Nanobody design against an HTH luxR-type domain protein

The target is an HTH luxR-type domain-containing protein from Alphaproteobacteria.

Target sequence: MTGDDPLAVDADEEARLRELMRLLRKADAAAGAEEELIGEFRIPRSRIPERHIEGIRTLTKTEAAVLRFLGWGRANADIATLLVISENTVRVHLNNMCRKLELDGVRELNALAGLFFHPLT

Starting nanobody, numbered sequentially rather than by an antibody scheme: QVQLVESGGGSVQAGGSLRLSCVASGDVSSFYWLGWFRQAPGKEREGVAALLVKYGDTYYADSVKGRFTVSLDNAKNTVYLQMNSLKPEDTALYYCAALDYEDAQKPGRELKFYWGQGTQVTVSA

Predicted starting complex, target first:
């Protein structure tokens, strides 16, 4: 019988997440006024890996909105409703962004969106 | 509890215009998203137009793009749908909907729309 304790693992991960968010907030403050546009959204440059800067500048307004909701953890059906498009159209936008950002798939896109758009407390 | 009340529906001939209103009982500035849906008889409800309150961005279904305009008057707690160049295919019951700022933004929180009761728009050939 394994000695795994899901609460201990969750507590450790929660602590690491809390520390990551603290460091990100500190880095954002240190970066000051430097920002990059993702569509109409201004994001601190410190959140954006250098390799993605050019691809991010090619995102359309709708792609950026999809990416923002994705970063807030919204499912494709929710995004479709919020942007008044079909779920299939949402998937097309996701695929286009993966191509523009040279990502292997939507899972990597989700992680990047979370990095860009996770709200800081 | 937030209540949304639509008005401004009616009958009009093709090519005509109507302006729908949706008055909120709460402060509309507290919403993240405001939008209009419609449902024709025998069809599923579909999105028509949406507005992101904080950013001012607007979105439209392809079938209405260029003809419909969504806007917000914060002072009157009212969202509008200006419908121009109406077609018989626009005949439907039109619903106003709203999404709370916290519900839209928090990861893992289920979307909980507030809905109006609807206003009928009928466009004759």
């Amino acid at each position: 019988m394994t000695g795994d304790d899901p609460l201990a693992v969750d507590a450790d991960e929660e602590a690491r997440l809390r520390e990551l968010m603290r460091l990100l907030r500190k880095a954002d403050a240190a970066a000051g006024a430097e920002e990059e546009l993702i569509g109409e959204f201004r994001i601190p440059r410190s959140r954006i890996p250098e390799r993605h800067i050019e691809g991010i500048r090619t995102l359309t307004k709708t792609e950026a909105a999809v990416l923002r909701f994705l970063g807030w953890g919204r499912a494709n059906a929710d995004i479709a409703t919020l942007l008044v498009i079909s779920e299939n159209t949402v998937r097309v936008h996701l695929n286009n962004m993966c191509r523009k950002l040279e990502l292997d798939g939507v899972r990597e896109l989700n992680a990047l969106a979370g990095l860009f758009f996770h709200p800081l407390t | 509890q937030v209540q949304l009340v639509e008005s401004g529906g009616g009958s009009v001939q093709a090519g005509g215009s109507l302006r729908l209103s949706c008055v909120a009982s709460g402060d509309v500035s507290s919403f993240y998203w405001l939008g209009w849906f419609r449902q024709a008889p025998g069809k599923e409800r579909e999105g028509v137009a949406a507005l992101l309150v904080k950013y001012g961005d607007t979105y439209y279904a392809d079938s209405v793009k260029g003809r419909f305009t969504v806007s917000l008057d914060n002072a009157k707690n009212t969202v509008y749908l200006q419908m121009n160049s109406l077609k018989p295919e626009d005949t439907a019951l039109y619903y106003c909907a709203a999404l709370d700022y916290e519900d839209a933004q928090k990861p893992g929180r289920e979307l909980k729309f507030y809905w109006g009761q609807g206003t009928q728009v009928t466009v004759s050939a």

All structures and outcomes here are computed predictions, not measurements.

The first mutant carries R109G, in CDR3, where the arginine hydrogen-bonds to target R74 through its backbone. My guess from the prediction is that R109G strengthens binding. Glycine keeps that bond, which needs no side chain, and binder Y55 picks up packing on target E40. Removing a positive charge near a target arginine may ease repulsion, or glycine may let the loop settle more comfortably. This mutant becomes the working design.

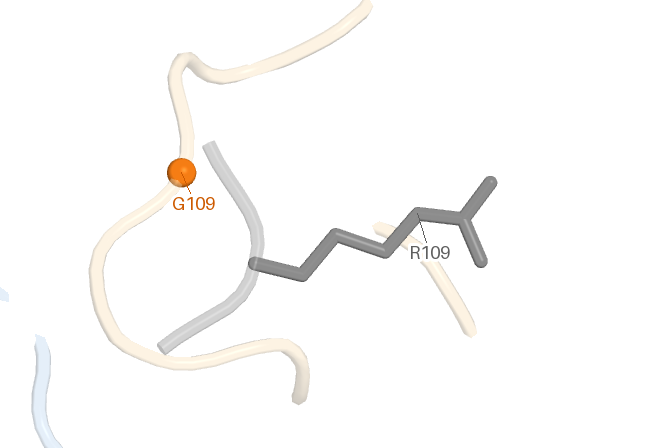
R109G, with no target residue close enough to draw; close-ups show the old side chain in gray, the new one in orange and target residues in blue. In every panel, a dashed line is a polar contact in that particular model; some don't hold up in repeat predictions, and the text doesn't count them.

Next is A50L in CDR2, where the alanine only grazes target L82 and V84. Seemingly, this variant's predicted affinity is far lower than that of the working design. The leucine mutant has no reliable docked position, so its contacts are unknown. The likely reading is that the space here fits a methyl group but little more. A50 stays.

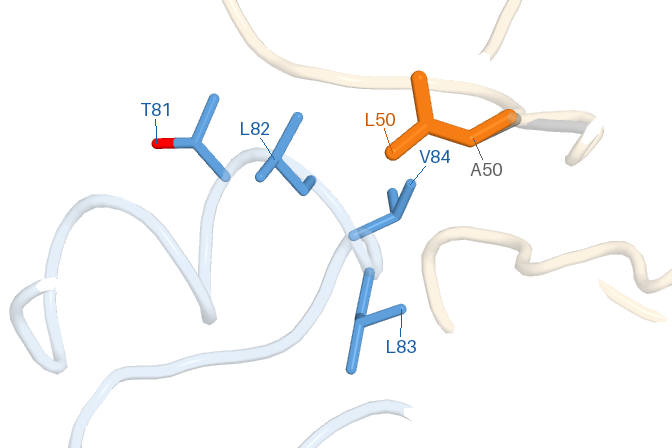
A50L overlaid on the earlier design's pose, with target T81, L82, L83 and V84.

Q105M changes a CDR3 glutamine that rests against target W72. On the matter of Q105M, modelled binding is essentially unaffected. Methionine keeps the W72 contact and also reaches target P119. Both side chains are flexible and similar in length, so they probably lie against the tryptophan in much the same way. The swap is not kept.

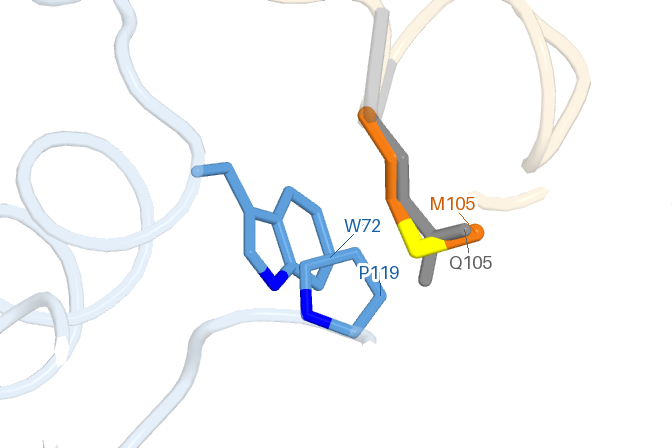
Q105M with target W72 and P119.

Y32V replaces a CDR1 tyrosine that packs against target F69 and W72. A quick pass on the prediction suggests that Y32V hurts binding badly. No dependable complex emerges for the mutant. Valine is hydrophobic, but it is short and has no flat face, so it probably cannot span this aromatic patch as the tyrosine ring does. Y32 remains.

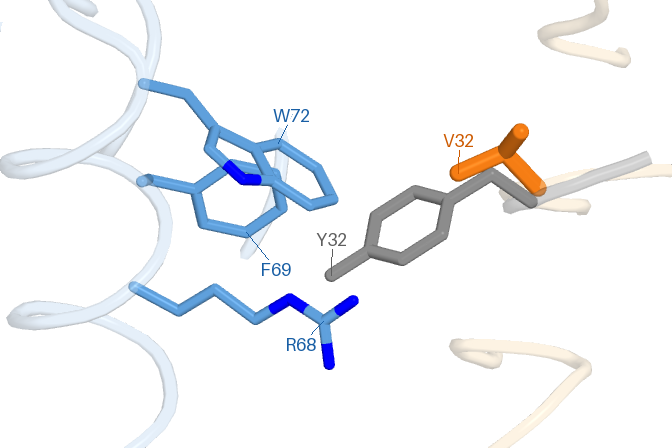
Y32V placed on the earlier design's pose, with target R68, F69 and W72.

Y55T alters a CDR2 tyrosine that lies against target E40, F41 and R68 and hydrogen-bonds to R68. My guess, going by the model, is that Y55T weakens binding greatly. The mutant cannot be placed on the target with confidence. Threonine has a hydroxyl too, but it may offer too little nonpolar surface to pack here. The tyrosine is retained.

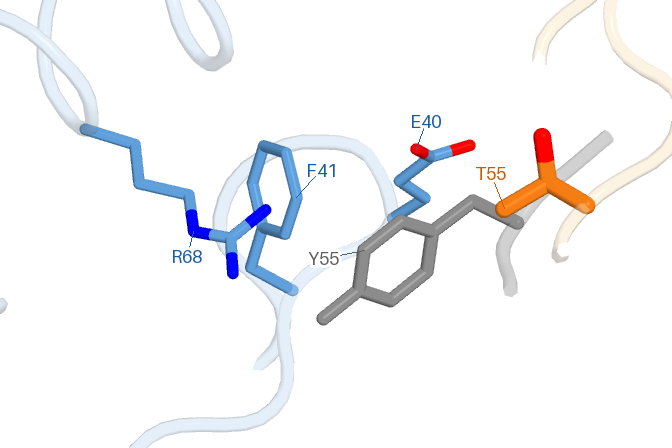
Y55T with target E40, F41 and R68.

A104V is in CDR3, where the alanine touches target W72 and makes a backbone hydrogen bond to target R74. The variant's computed affinity appears higher than the working design's. Valine keeps both interactions and adds packing on target F69. Elsewhere, binder Y59 gains contact with target K61, while binder F113 loses contact with target L82. The extra methyl groups plausibly fill spare room beside the aromatic rings. A104V joins R109G in the working design.

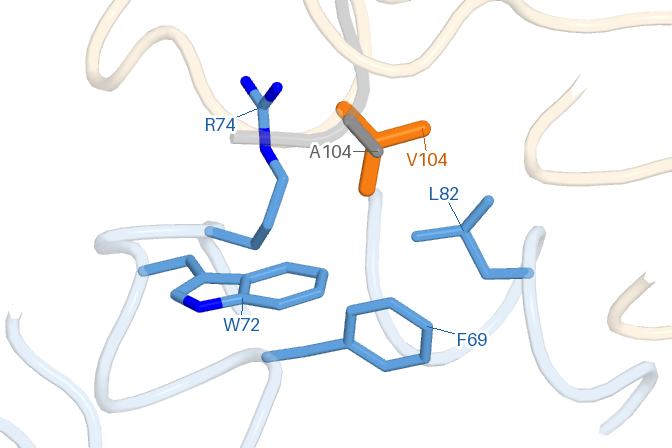
A104V with target F69, W72, R74 and L82.

Q105F returns to the CDR3 glutamine lying on target W72. With this swap, predicted binding suffers. Phenylalanine touches target W72 and P119, just as methionine does, so the contacts alone do not explain the difference. A rigid ring may fit less easily than a flexible chain, particularly now that valine sits next door in the binder. Q105 stays.

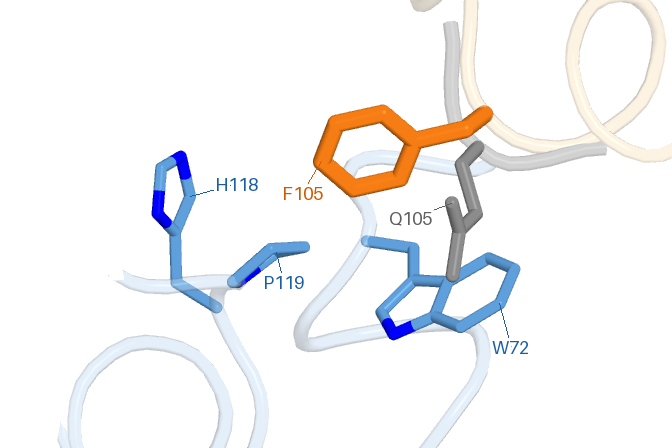
Q105F with target W72, H118 and P119.

F31L changes a CDR1 phenylalanine with no consistent target contact. At a quick pass, F31L seems binding-neutral in the model. Leucine makes no lasting contact either. Although it neighbours binder Y32, this position seems to contribute little directly to the interface. The swap is set aside.

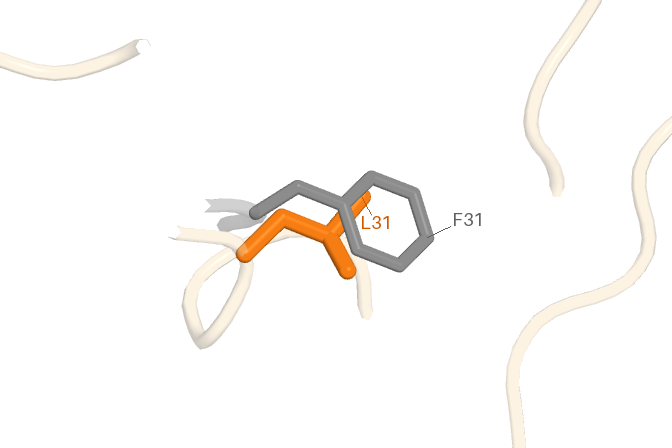
F31L, with no target residue near enough to show.

L52V shortens a CDR2 leucine that lightly brushes target R68 and F69. I would guess from the prediction that L52V weakens binding. Valine has no stable contact with the target, and binder Y59 shifts from target K61 to V84. Leucine may fill a gap or support the loop in a way that its light contact understates. L52 is kept.

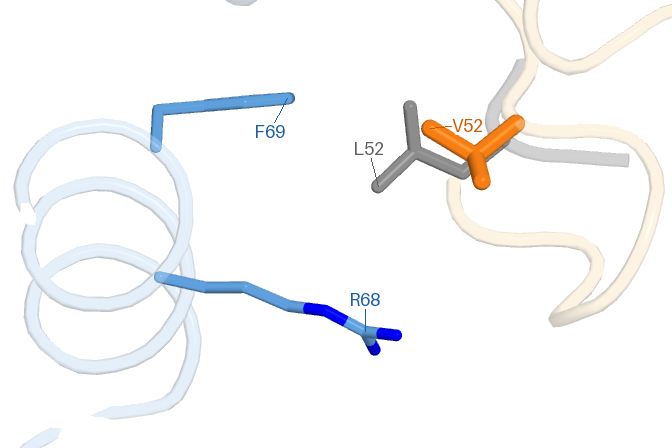
L52V with target R68 and F69.

L99I affects a CDR3 leucine at the fringe of target L82. Compared with the working design, this variant's expected affinity is about the same. Isoleucine touches L82 just as lightly. The two side chains match in size and hydrophobicity, and moving the branch point apparently matters little here. The working design is unchanged.

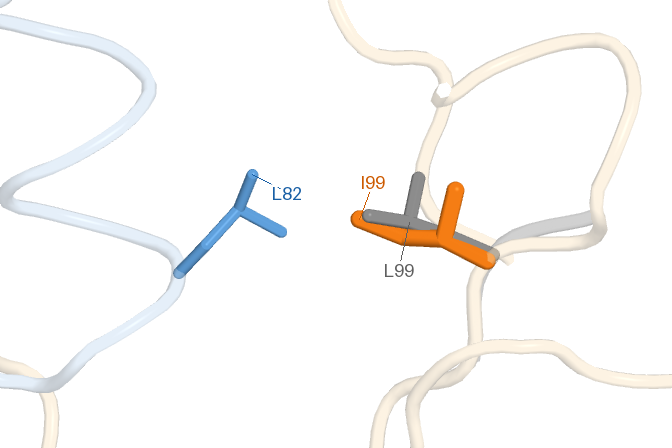
L99I with target L82.

L52Y puts an aromatic ring in place of the CDR2 leucine that skims target R68 and F69. As for L52Y, modelled binding suffers severely. Tyrosine packs on target F69 and hydrogen-bonds to the backbone of target L82, but binder Y55 loses its packing on target F41. The larger ring may make its new contacts at the cost of the surrounding fit. Together with valine, this suggests a narrow size preference, and leucine stays.

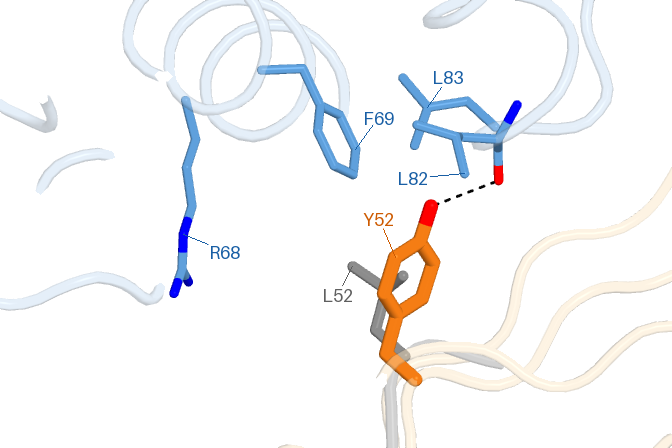
L52Y with target R68, F69, L82 and L83.

L52N gives a polar side chain to the same position, where leucine sits just within reach of target R68 and F69. A quick pass on L52N points to a large predicted loss of binding. The model finds no convincing arrangement for the complex. Asparagine is close to leucine in shape, but its amide may be poorly satisfied in a sheltered spot. Taken together, these swaps suggest that both size and nonpolar character matter, and L52 remains.

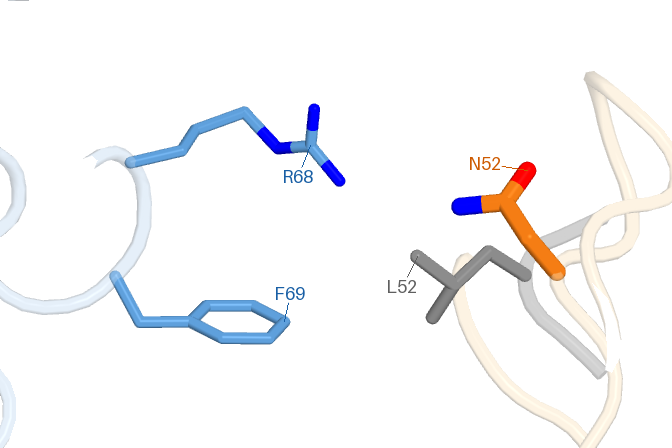
L52N superimposed on the earlier design's pose, with target R68 and F69.

T58S trims a CDR2 threonine that is in marginal contact with target K61. My guess from the computed result is that T58S leaves binding about unchanged. Serine keeps the same faint contact, so the threonine's methyl group probably does little for the interface. The swap is not carried forward.

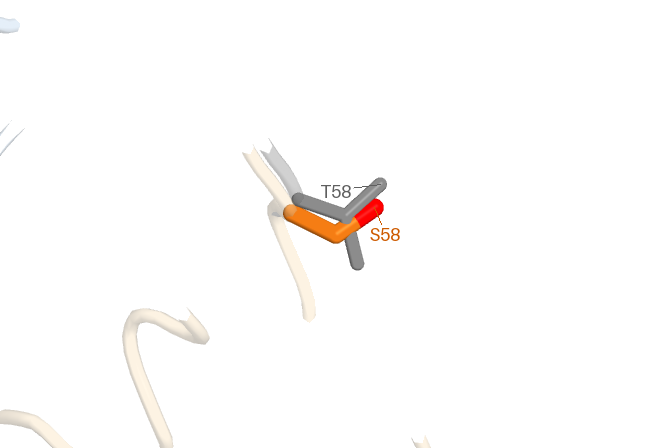
T58S, with no target residue close enough to appear.

Y55I revisits the CDR2 tyrosine, which in the current working design packs on target E40 and F41. Seemingly, the variant's predicted affinity is about level with the working design's. Isoleucine holds on to E40 but not F41. Binder D57 moves away from the like charge of target E40, and binder Y59 loses contact with target K61.

The ring is therefore not essential in this design. Isoleucine may supply nonpolar bulk that threonine lacks, and reduced repulsion may offset the lost packing. The comparison is imperfect, since Y55T comes before A104V, when the tyrosine also bonds to target R68. Y55 stays.

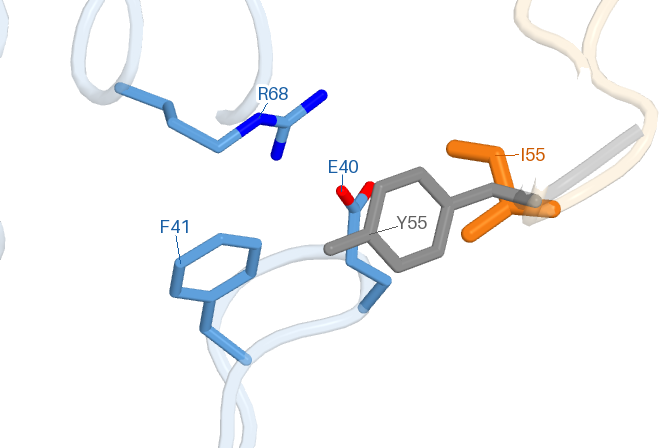
Y55I with target E40, F41 and R68.

W33T replaces a CDR1 tryptophan that packs on target L82 and hydrogen-bonds to its backbone. On the matter of W33T, computed binding suffers heavily. The mutant gives no trustworthy binding position. Tryptophan offers a broad nonpolar face and a hydrogen-bond donor in one side chain, and threonine is probably too short to stand in for either. W33 is retained.

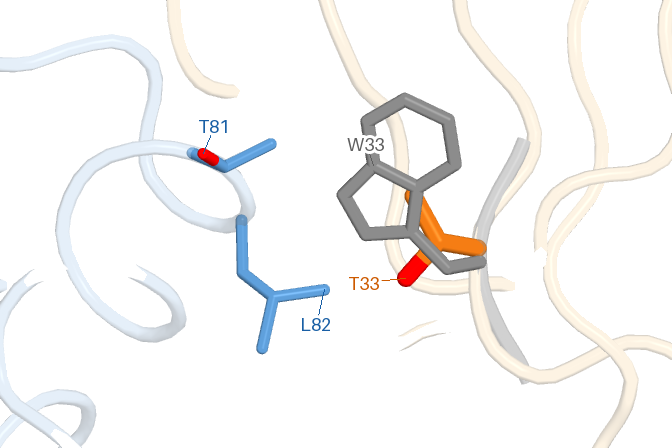
W33T laid over the earlier design's pose, with target T81 and L82.

K54E reverses the charge of a CDR2 lysine that makes no persistent contact with the target. At a quick pass, K54E seems to help predicted binding. Glutamate forms a salt bridge with target R68. Binder D57 also regains the salt bridge with target K61 seen in the starting design, while binder Y59 loses its packing on K61. An acidic side chain likely suits this basic stretch of helix better than another positive charge. The swap enters the working design.

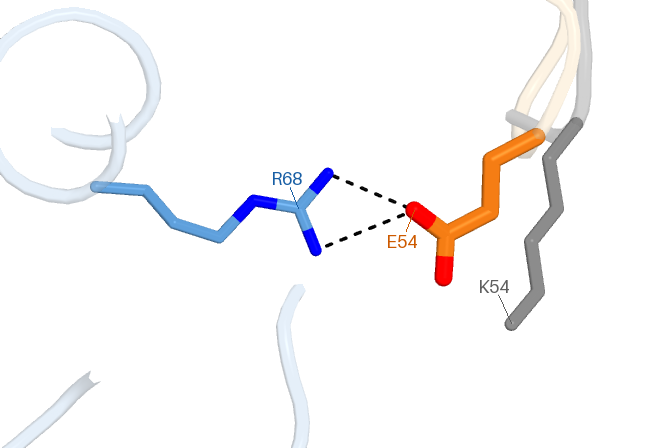
K54E with target R68.

The best design overall combines R109G, A104V and K54E. It is predicted to bind far better than the starting nanobody, and its modelled interface is a confident one.

Final sequence: QVQLVESGGGSVQAGGSLRLSCVASGDVSSFYWLGWFRQAPGKEREGVAALLVEYGDTYYADSVKGRFTVSLDNAKNTVYLQMNSLKPEDTALYYCAALDYEDVQKPGGELKFYWGQGTQVTVSA

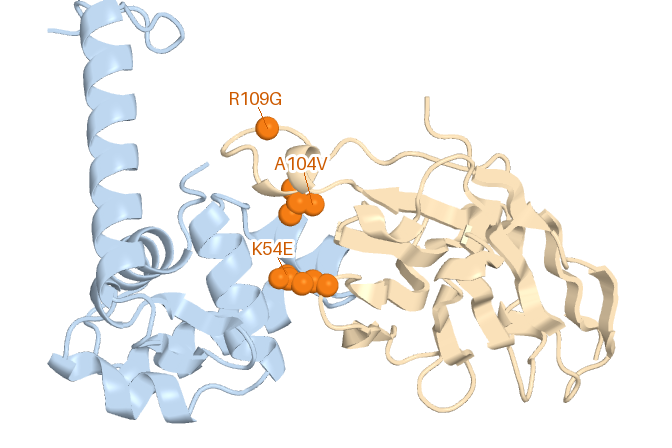
The whole final complex, with the target in pale blue, the binder in pale orange and the side chains that differ from the start as orange spheres.

The predictions favor a binder that covers the target's aromatic patch at F69 and W72. Binder Y32 and V104 pack on both rings, while binder Y101 and Q105 add contact with W72. The preferred side chains are an aromatic ring at binder position 32, a compact branched hydrophobe at 104 and a flexible chain at 105. Around target T81, L82 and L83, the models favor binder W33, with its packing and hydrogen bond to L82. Binder F37, Y59, L111 and F113 also pack in this region, though swaps at those positions are untested.

On the polar side, the predictions favor backbone hydrogen bonds from binder positions 104, 106 and 109 to target R74, with glycine preferred over arginine at 109. They also favor acidic CDR2 side chains facing the target's basic residues, with binder E54 paired to R68 and binder D57 to K61, although D57 also lies near the target's acidic E40. Binder position 55 appears to need a sizeable side chain with nonpolar surface, such as tyrosine or isoleucine.

The changes to avoid, according to the models, are shrinking binder Y32 or W33, enlarging A50, putting threonine at 55 or phenylalanine at 105, and trading L52 for something smaller, larger or polar. Conservative swaps at binder positions 31, 58 and 99 make little predicted difference. Light contact alone does not mark a position as free to change, since binder A50 and L52 hardly meet the target yet tolerate none of the swaps tried.